Biochemist: This site on a gammaproteobacterial phosphoglycolate phosphatase poses a mixed chemical problem: a nanobody must cover hydrophobic side chains while satisfying the serines and charges around them.

The target is: MSLFEGWPDLVCFDLDGTLIDSVPDISKALDIALQSVGAAKAGEERARAWVGFGSSKLVSQALEWSGISIDTHESCHSAFLKAYFESVSENTTLYPNVEALLKAFKYNGVPMALITNKPSVFVKPILEHFGLSDYFSWQLGGDTLEEKKPSPVPLLHCSESIEAAPERCLMIGDSVADARAAQAANFKSVLVSYGYNHGIELSTLNPDVVIDDLAELLM

The starting nanobody is: QVQLQESGGGLVQPGGSLRLSCAASGSISSNDAFGWYRQTPGNQRELVATIVVEDVTKYADSLKGRFTISRENAENTVYLQMNSLKPEDTAIYYCKYQNLDDSFGGDGYWGQGTQVTVSS

Predicted complex (target, then binder):
């Protein structure tokens, strides 16, 4: 898809639901945390419906589902964070064509940024596990700057550092936060249909394009 | 707000040891992470070691076995024990604190850095 009559001047990527399917490891850590407070396992299907709003919200939704008192939230959340940190990438996978797309942008001299709301302490081990660290000139977690998506701040941070015009920049993501950050930054936006969208009709978020596979950007 | 004060840097001969300290004060969460990072001129900061929620640790692969991160929770102080130091370990070492409770952005805090110089 030729949004730029050629290559963009900058491409920004979300991580979870765009480049990686992280739900298997998130689900594993959540079930460990639930068992630590005497609750039943939620399973991957439920965890998949709950991810995307941060780990504190994920734990709150699981406790509500299980009927366990919200008073256990702090201990359950701690157990989740420990379990997830210990096994952040064991069952996590790349989506199709991620590496092919990153190589194409790199070969054509397009600077790339990773921009995720995920805490940076989890990001680095994931990127190292998949050998993707060197593709990204910026690796921004939710804590790296003073604001995170849907704020345009992380997108503009990257474009301004190379003096790229926002309309020549692309945000590729899967969620409302990505679409809103791109719109606020005046970036072009691509939303992938396979990510964590919670049943939202992605066209209602007014992205420039919705795609089913990253390979569509190579045509 | 969180403030971080590093100490313990200095000049050391190859093969020597140093212990860096990072004292945190202010709004400290129970669900947090500390990290040690280092930076040489012209390069981005690189992760050395991290400790998550009191006691879960990870290290950069090349440094495993020589460096140990630890934490004294009562004083919110994190240490980096650096053994068998080599000239390539010369860098400014920074402490980072991060609140993991998924609050509004800007929850990462950096210390001022402390210089470690390894030379014969």
């Amino acid at each position: 898809m030729s949004l730029f009559e050629g290559w963009p001047d900058l491409v920004c990527f979300d991580l979870d639901g765009t480049l990686i399917d992280s739900v298997p490891d998130i689900s594993k850590a959540l079930d460990i945390a639930l068992q630590s407070v005497g609750a039943a396992k939620a399973g991957e299907e439920r965890a998949r419906a709950w991810v995307g709003f941060g780990s504190s919200k994920l734990v709150s939704q699981a406790l509500e589902w299980s009927g366990i008192s919200i008073d256990t939230h702090e201990s359950c959340h701690s157990a989740f964070l420990k379990a997830y940190f210990e096994s952040v990438s064991e069952n996590t996978t790349l989506y199709p064509n991620v590496e092919a797309l990153l190589k194409a942008f790199k070969y054509n001299g397009v600077p790339m940024a990773l921009i995720t709301n995920k805490p940076s302490v989890f990001v680095k081990p994931i990127l190292e596990h998949f050998g993707l660290s060197d593709y990204f000139s910026w690796q921004l977690g939710g804590d790296t700057l003073e604001e995170k998506k849907p704020s345009p701040v992380p997108l503009l941070h990257c474009s301004e550092s190379i003096e790229a015009a926002p309309e020549r920049c692309l945000m590729i993501g899967d969620s409302v936060a990505d679409a809103r950050a791109a719109q606020a930054a005046n970036f072009k936006s691509v939303l992938v249909s396979y990510g964590y969208n919670h049943g939202i009709e992605l066209s209602t978020l007014n992205p420039d394009v919705v795609i089913d596979d990253l390979a569509e950007l190579l045509m | 707000q969180v403030q971080l004060q590093e100490s313990g840097g200095g000049l050391v001969q190859p093969g020597g040891s140093l212990r860096l300290s990072c004292a945190a004060s202010g709004s400290i969460s129970s669900n947090d992470a500390f990290g040690w990072y280092r930076q040489t001129p012209g390069n981005q900061r690189e992760l050395v070691a991290t400790i998550v929620v009191e006691d879960v640790t990870k290290y950069a692969d090349s440094l495993k076995g020589r460096f140990t991160i630890s934490r004294e929770n009562a004083e919110n102080t994190v240490y980096l024990q650096m053994n068998s130091l080599k000239p390539e370990d010369t860098a400014i070492y920074y402490c980072k604190y991060q609140n993991l409770d998924d609050s509004f952005g800007g929850d990462g805090y950096w210390g001022q850095g402390t210089q470690v110089t390894v030379s014969s």

Structural biologist: All structures and effects on binding here are computational judgments, not measurements. Numbering is sequential along each chain, without an antibody scheme. The binder's CDR2 covers target Leu81 and Phe85, CDR1 meets the same helix, and CDR3 reaches loops around target Gly54 and Asp143.

Biochemist: Should mutating binder Ala33 to Asp and Phe104 to Leu weaken binding?

Structural biologist: Yes, predicted binding is far worse than for the start, our reference. Ala33 in CDR1 grazes target Val121, and Phe104 in CDR3 grazes target Lys148. The variant has no reliable pose. A carboxylate beside valine may be costly, but neither mutation is isolated.

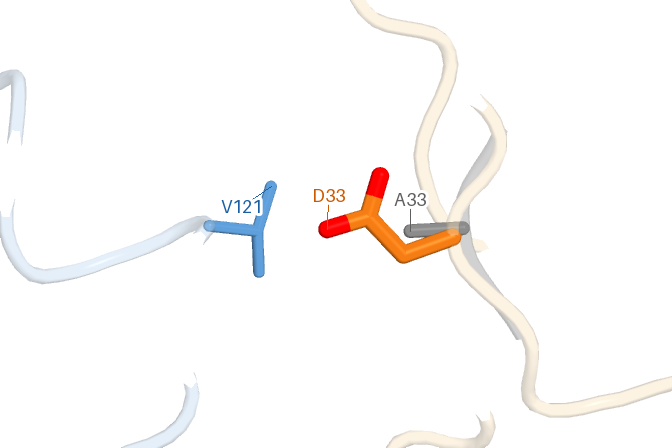
Binder Ala33 to Asp near target Val121, overlaid on the earlier pose, with the old side chain gray, the new orange and the target blue. Here and below, any dashes link polar atoms that lie close in one sampled model; the text counts only contacts that most of the models share.

Biochemist: Do Ala33 to Val and Asp107 to Pro make association less stable?

Structural biologist: Yes, much less stable in the prediction. Ala33 and Asp107 lightly touch target Val121 and Asp143, respectively, and their replacements cannot be placed confidently. Position 33 may need a small residue, or proline may distort CDR3.

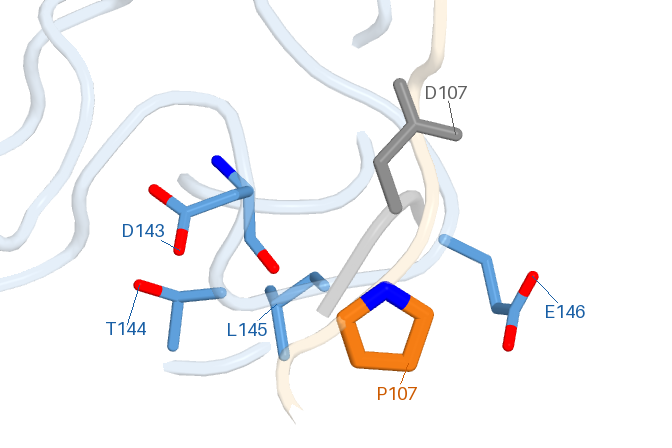
Binder Asp107 to Pro, with target Asp143 through Glu146.

Biochemist: How would the binder fare with Asn31 to Phe?

Structural biologist: Likely far worse than the reference. Asn31 in CDR1 hydrogen-bonds to target Ser78 and rests against Leu81. No dependable pose emerges, but phenylalanine's side chain cannot make that bond and may be too bulky.

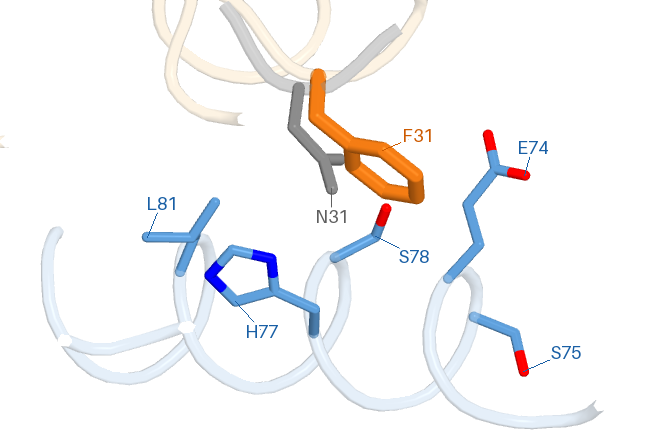
Binder Asn31 to Phe, overlaid on the earlier pose near target Ser78 and Leu81.

Biochemist: Would Leu100 to Tyr with Gly106 to His be a stronger or weaker candidate?

Structural biologist: Much weaker, the prediction suggests. In CDR3, Leu100 lies against target Leu81 and Pro119, while Gly106 shares a backbone hydrogen bond with target Glu146. Either larger residue could crowd the loop, though the new arrangement is uncertain.

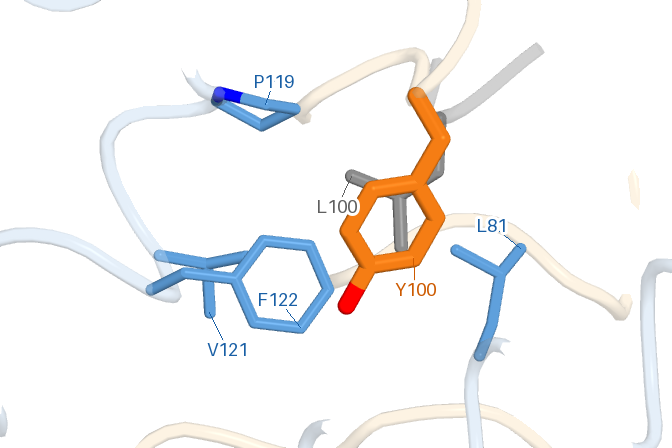
Binder Leu100 to Tyr, overlaid on the earlier pose among target Leu81, Pro119, Val121 and Phe122.

Biochemist: Would Asp101 to Glu with Asp102 to Ser make the binder better?

Structural biologist: Probably not; it looks worse. Asp101 skims target Ser56 and His77, whereas Asp102 hydrogen-bonds to target Ser55 and the backbone of Ser55 and Ser56. Serine may replace that carboxylate poorly, but there is no trustworthy pose, and either CDR3 mutation could be responsible.

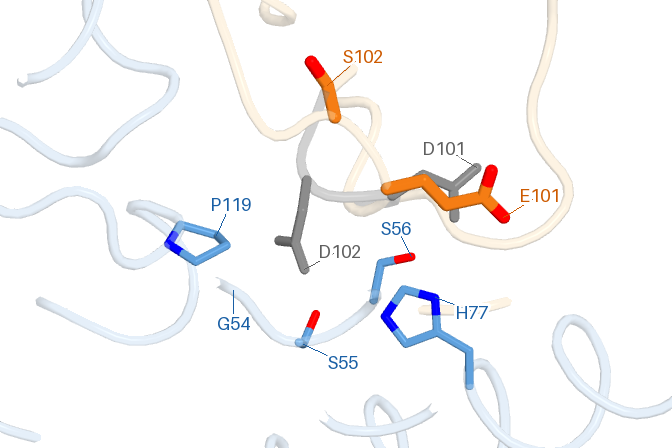
Binder Asp101 to Glu and Asp102 to Ser, with target Gly54, Ser55, Ser56 and His77.

Biochemist: Does Leu100 to Val compromise recognition?

Structural biologist: Yes, predicted recognition suffers badly. No clear pose remains. Valine is still hydrophobic but probably falls short of target Leu81 and Pro119. Together with the tyrosine variant, this suggests that leucine's length and shape matter.

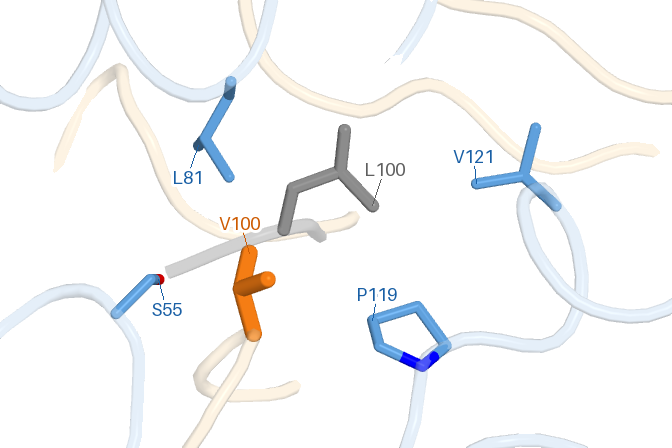
Binder Leu100 to Val, with target Leu81, Pro119 and Val121.

Biochemist: Should Phe104 to Arg with Gly108 to Lys bind worse than the reference?

Structural biologist: Yes, it is expected to bind far worse. Phe104 sits near target Lys148, and Gly108 hydrogen-bonds to target Asp143, backbone to backbone. Arginine might repel Lys148, or the new lysine might crowd the backbone bond; without a settled pose, both are guesses.

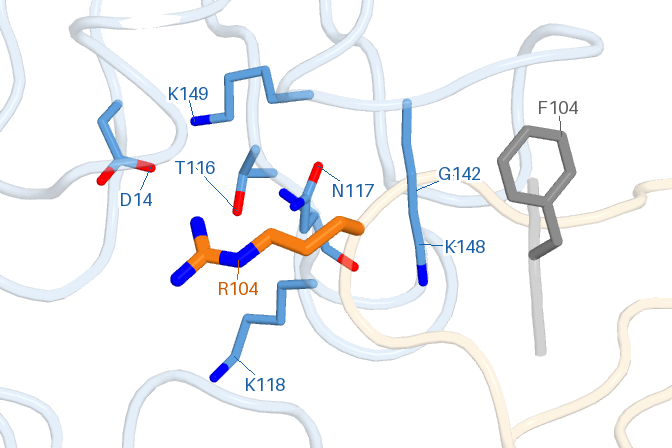
Binder Phe104 to Arg, overlaid on the earlier pose near target Lys118, Lys148 and Lys149.

Biochemist: Does binder Val53 to Leu destabilize the association?

Structural biologist: Yes, computed stability falls sharply. Val53 in CDR2 fits against target Leu81 and Lys82. The variant cannot be placed reliably, perhaps because that space suits a compact side chain and leucine reaches too far.

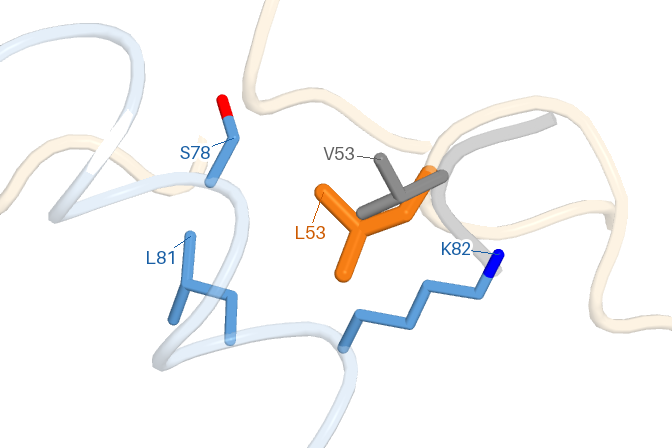
Binder Val53 to Leu, with target Ser78, Leu81 and Lys82.

Biochemist: Were the binder to carry Gly105 to Phe, how would it fare?

Structural biologist: Likely far worse. Gly105 only brushes target Glu146 and Lys148, so its contacts explain little, and the new ones are uncertain. CDR3 may need glycine's small size or backbone freedom here.

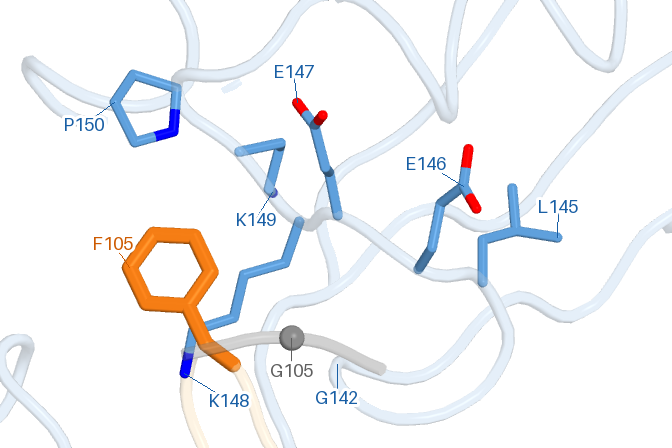
Binder Gly105 to Phe, overlaid on the earlier pose near target Glu146 and Lys148.

Biochemist: Is Gly105 to Tyr a stronger or weaker candidate than the reference?

Structural biologist: Far weaker, by prediction. Again there is no convincing pose. Adding a hydroxyl to the ring brings no rescue, consistent with a problem of bulk or loop shape.

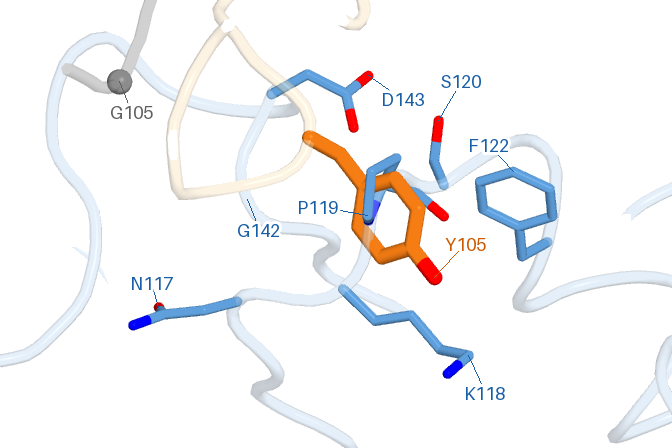
Binder Gly105 to Tyr, overlaid on the earlier pose near target Lys118, Pro119 and Asp143.

Biochemist: Would Asp101 to Glu alone improve the binder?

Structural biologist: Probably not; it looks far worse. The charge is unchanged, yet the pose becomes unreliable, which aspartate's faint contacts with target Ser56 and His77 don't explain. The earlier pairing with Asp102 to Ser does less harm, so that loss cannot be pinned on serine.

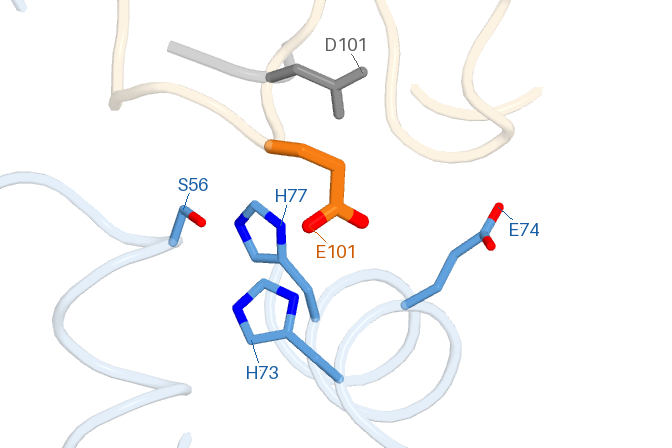
Binder Asp101 to Glu, with target Ser56, Glu74 and His77.

Biochemist: Does Asp107 to Arg compromise recognition?

Structural biologist: No, predicted recognition improves greatly, and this becomes the reference. Asp107 hardly engages target Asp143, whereas Arg107 lies against target Glu146 and forms a salt bridge. Swapping a negative charge for a positive one beside this acidic loop plausibly explains the gain, even though binder Asp102 loses hydrogen bonds to the target's Ser55 side chain and Ser56 backbone.

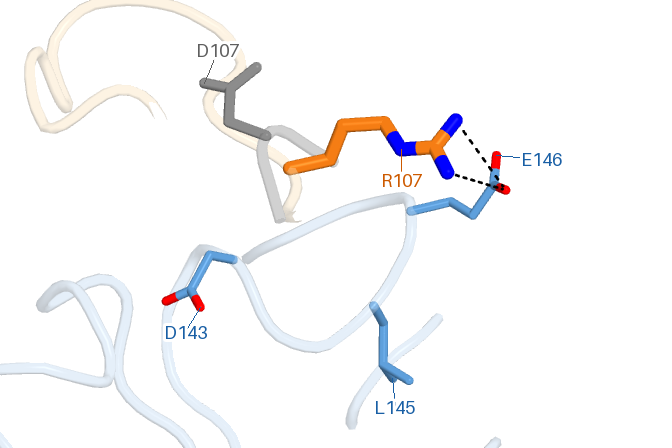
Binder Asp107 to Arg, with target Asp143, Leu145 and Glu146.

Biochemist: With Arg107 in place, should Asn31 to Phe bind worse?

Structural biologist: Yes, modelled binding is far worse. In this reference, Asn31 hydrogen-bonds to target His77 as well as Ser78. Phenylalanine again leaves the pose unresolved, so the CDR3 salt bridge apparently cannot compensate.

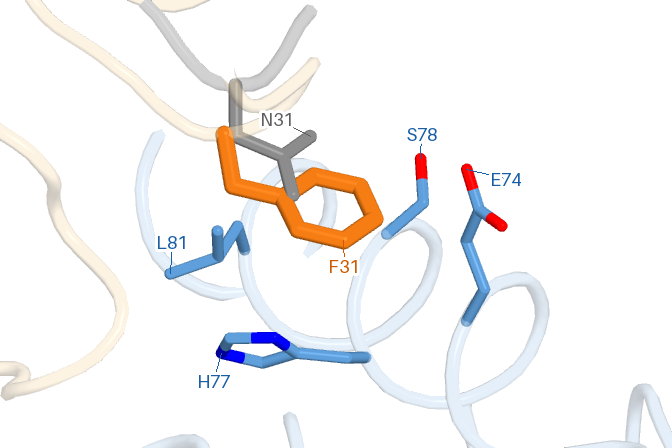
Binder Asn31 to Phe, with target His77, Ser78 and Leu81.

Biochemist: Do Asn31 to Ser and Gln98 to Glu make association less stable?

Structural biologist: Yes, it is predicted to be much less stable. Ser31 keeps the hydrogen bond to target Ser78 but loses the His77 bond and the packing against Ser78 and Leu81. In CDR3, Gln98 hydrogen-bonds to target Asp143, whereas Glu98 puts a like charge beside it. Either could hurt, despite binder Asp102 regaining its lost bonds.

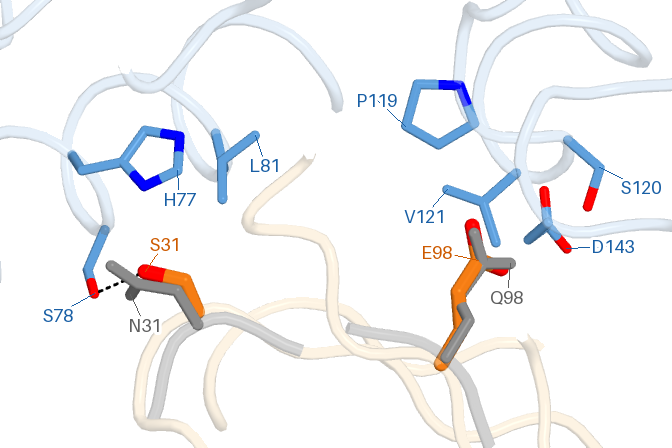
Binder Asn31 to Ser and Gln98 to Glu, with target His77, Ser78 and Asp143.

Biochemist: How would Ser103 to Phe fare?

Structural biologist: Likely worse than the reference. Ser103 in CDR3 has glancing contact with target Phe53 and Ser56, and phenylalanine finds no steady partner. The ring may simply be left exposed, but the contacts say little.

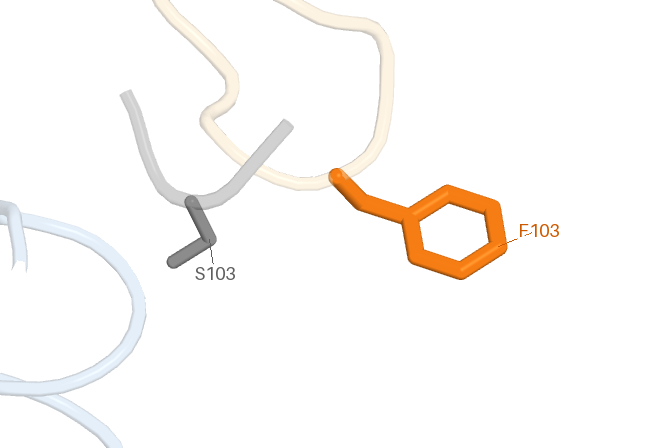
Binder Ser103 to Phe, with the old binder overlaid on the new pose and no target residue close enough to draw.

Biochemist: Would Ser30 to Arg be a stronger or weaker candidate?

Structural biologist: Stronger, by prediction, so it joins Arg107 in the reference. Ser30 in CDR1 hydrogen-bonds to target Glu74, while arginine only brushes Glu74, Ser75 and Ser78. Elsewhere, binder Asp102 gains packing against target Ser56 and a bond to its backbone. Attraction to Glu74 may help, but the local contacts don't establish why.

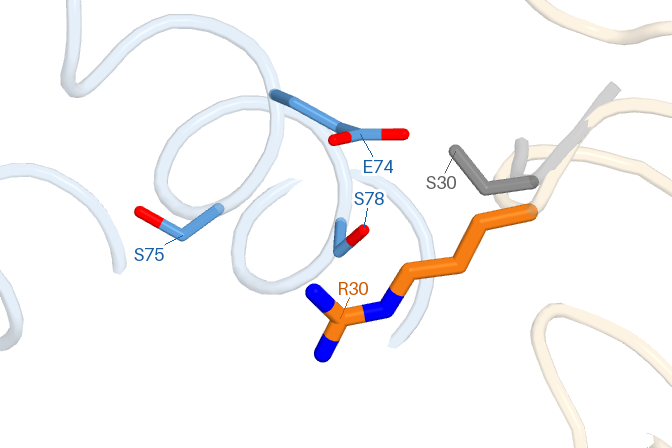
Binder Ser30 to Arg, with target Glu74, Ser75 and Ser78.

Biochemist: Would Ser29 to Tyr with Gly108 to Ser make the binder better?

Structural biologist: Probably, yes, and both are kept. Position 29 has no steady target contact before or after. Ser108 retains the backbone bond to target Asp143 and adds packing and hydrogen bonds to its side chain and backbone. Binder Gln98 gains a bond to target Ser120, and Leu100 reaches target Val121, while the Asn31 bond to target His77 and the Asp102 packing against target Ser56 disappear. The contacts point to Ser108, but no variant isolates it.

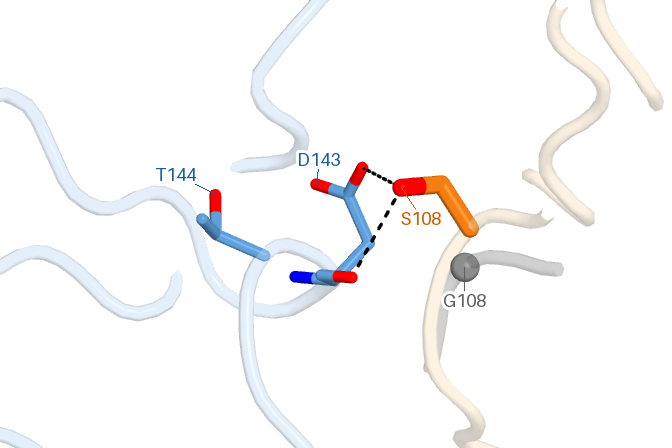
Binder Gly108 to Ser, with target Asp143 and Thr144.

Biochemist: Which design is best overall?

Structural biologist: The one carrying Ser29 to Tyr, Ser30 to Arg, Asp107 to Arg and Gly108 to Ser. It is predicted to bind far better than the start, with a confidently modelled interface where Arg30 now rests against target Glu74.

Its sequence is: QVQLQESGGGLVQPGGSLRLSCAASGSIYRNDAFGWYRQTPGNQRELVATIVVEDVTKYADSLKGRFTISRENAENTVYLQMNSLKPEDTAIYYCKYQNLDDSFGGRSYWGQGTQVTVSS

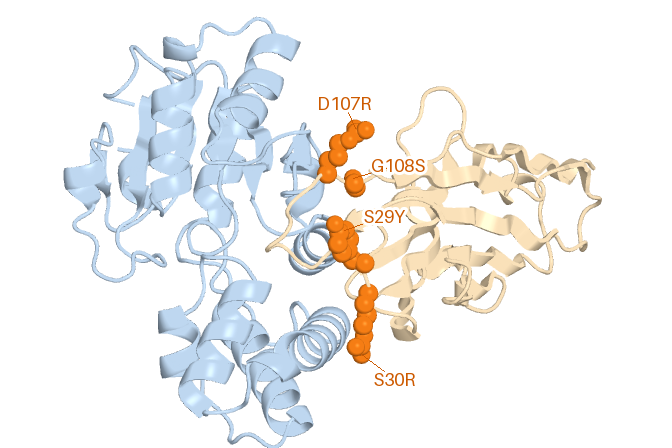
The whole final complex, with the target pale blue, the binder pale orange and side chains that differ from the start as orange spheres.

Biochemist: What does this target want from a binder?

Structural biologist: The predictions favor positive charges and hydrogen-bond donors facing the target's acidic loop: binder Arg107 at Glu146, and binder Lys96, Gln98 and Ser108 at Asp143. They favor closely fitted hydrophobic residues, binder Val53 and Leu100, against target Leu81. The rest of CDR2 covers target Phe85 and pairs binder Asp55 with target Lys82, though no variant probes those contacts. Along the polar edge, they favor binder Arg30 near target Glu74, binder Asn31 at target Ser78, and keeping the binder's aspartates at 101 and 102.

They disfavor acidic side chains beside target Asp143 and aromatic rings at binder positions 31, 103 and 105. Even conservative swaps at 53, 100 and 101 look costly, so side-chain length appears to matter alongside chemistry.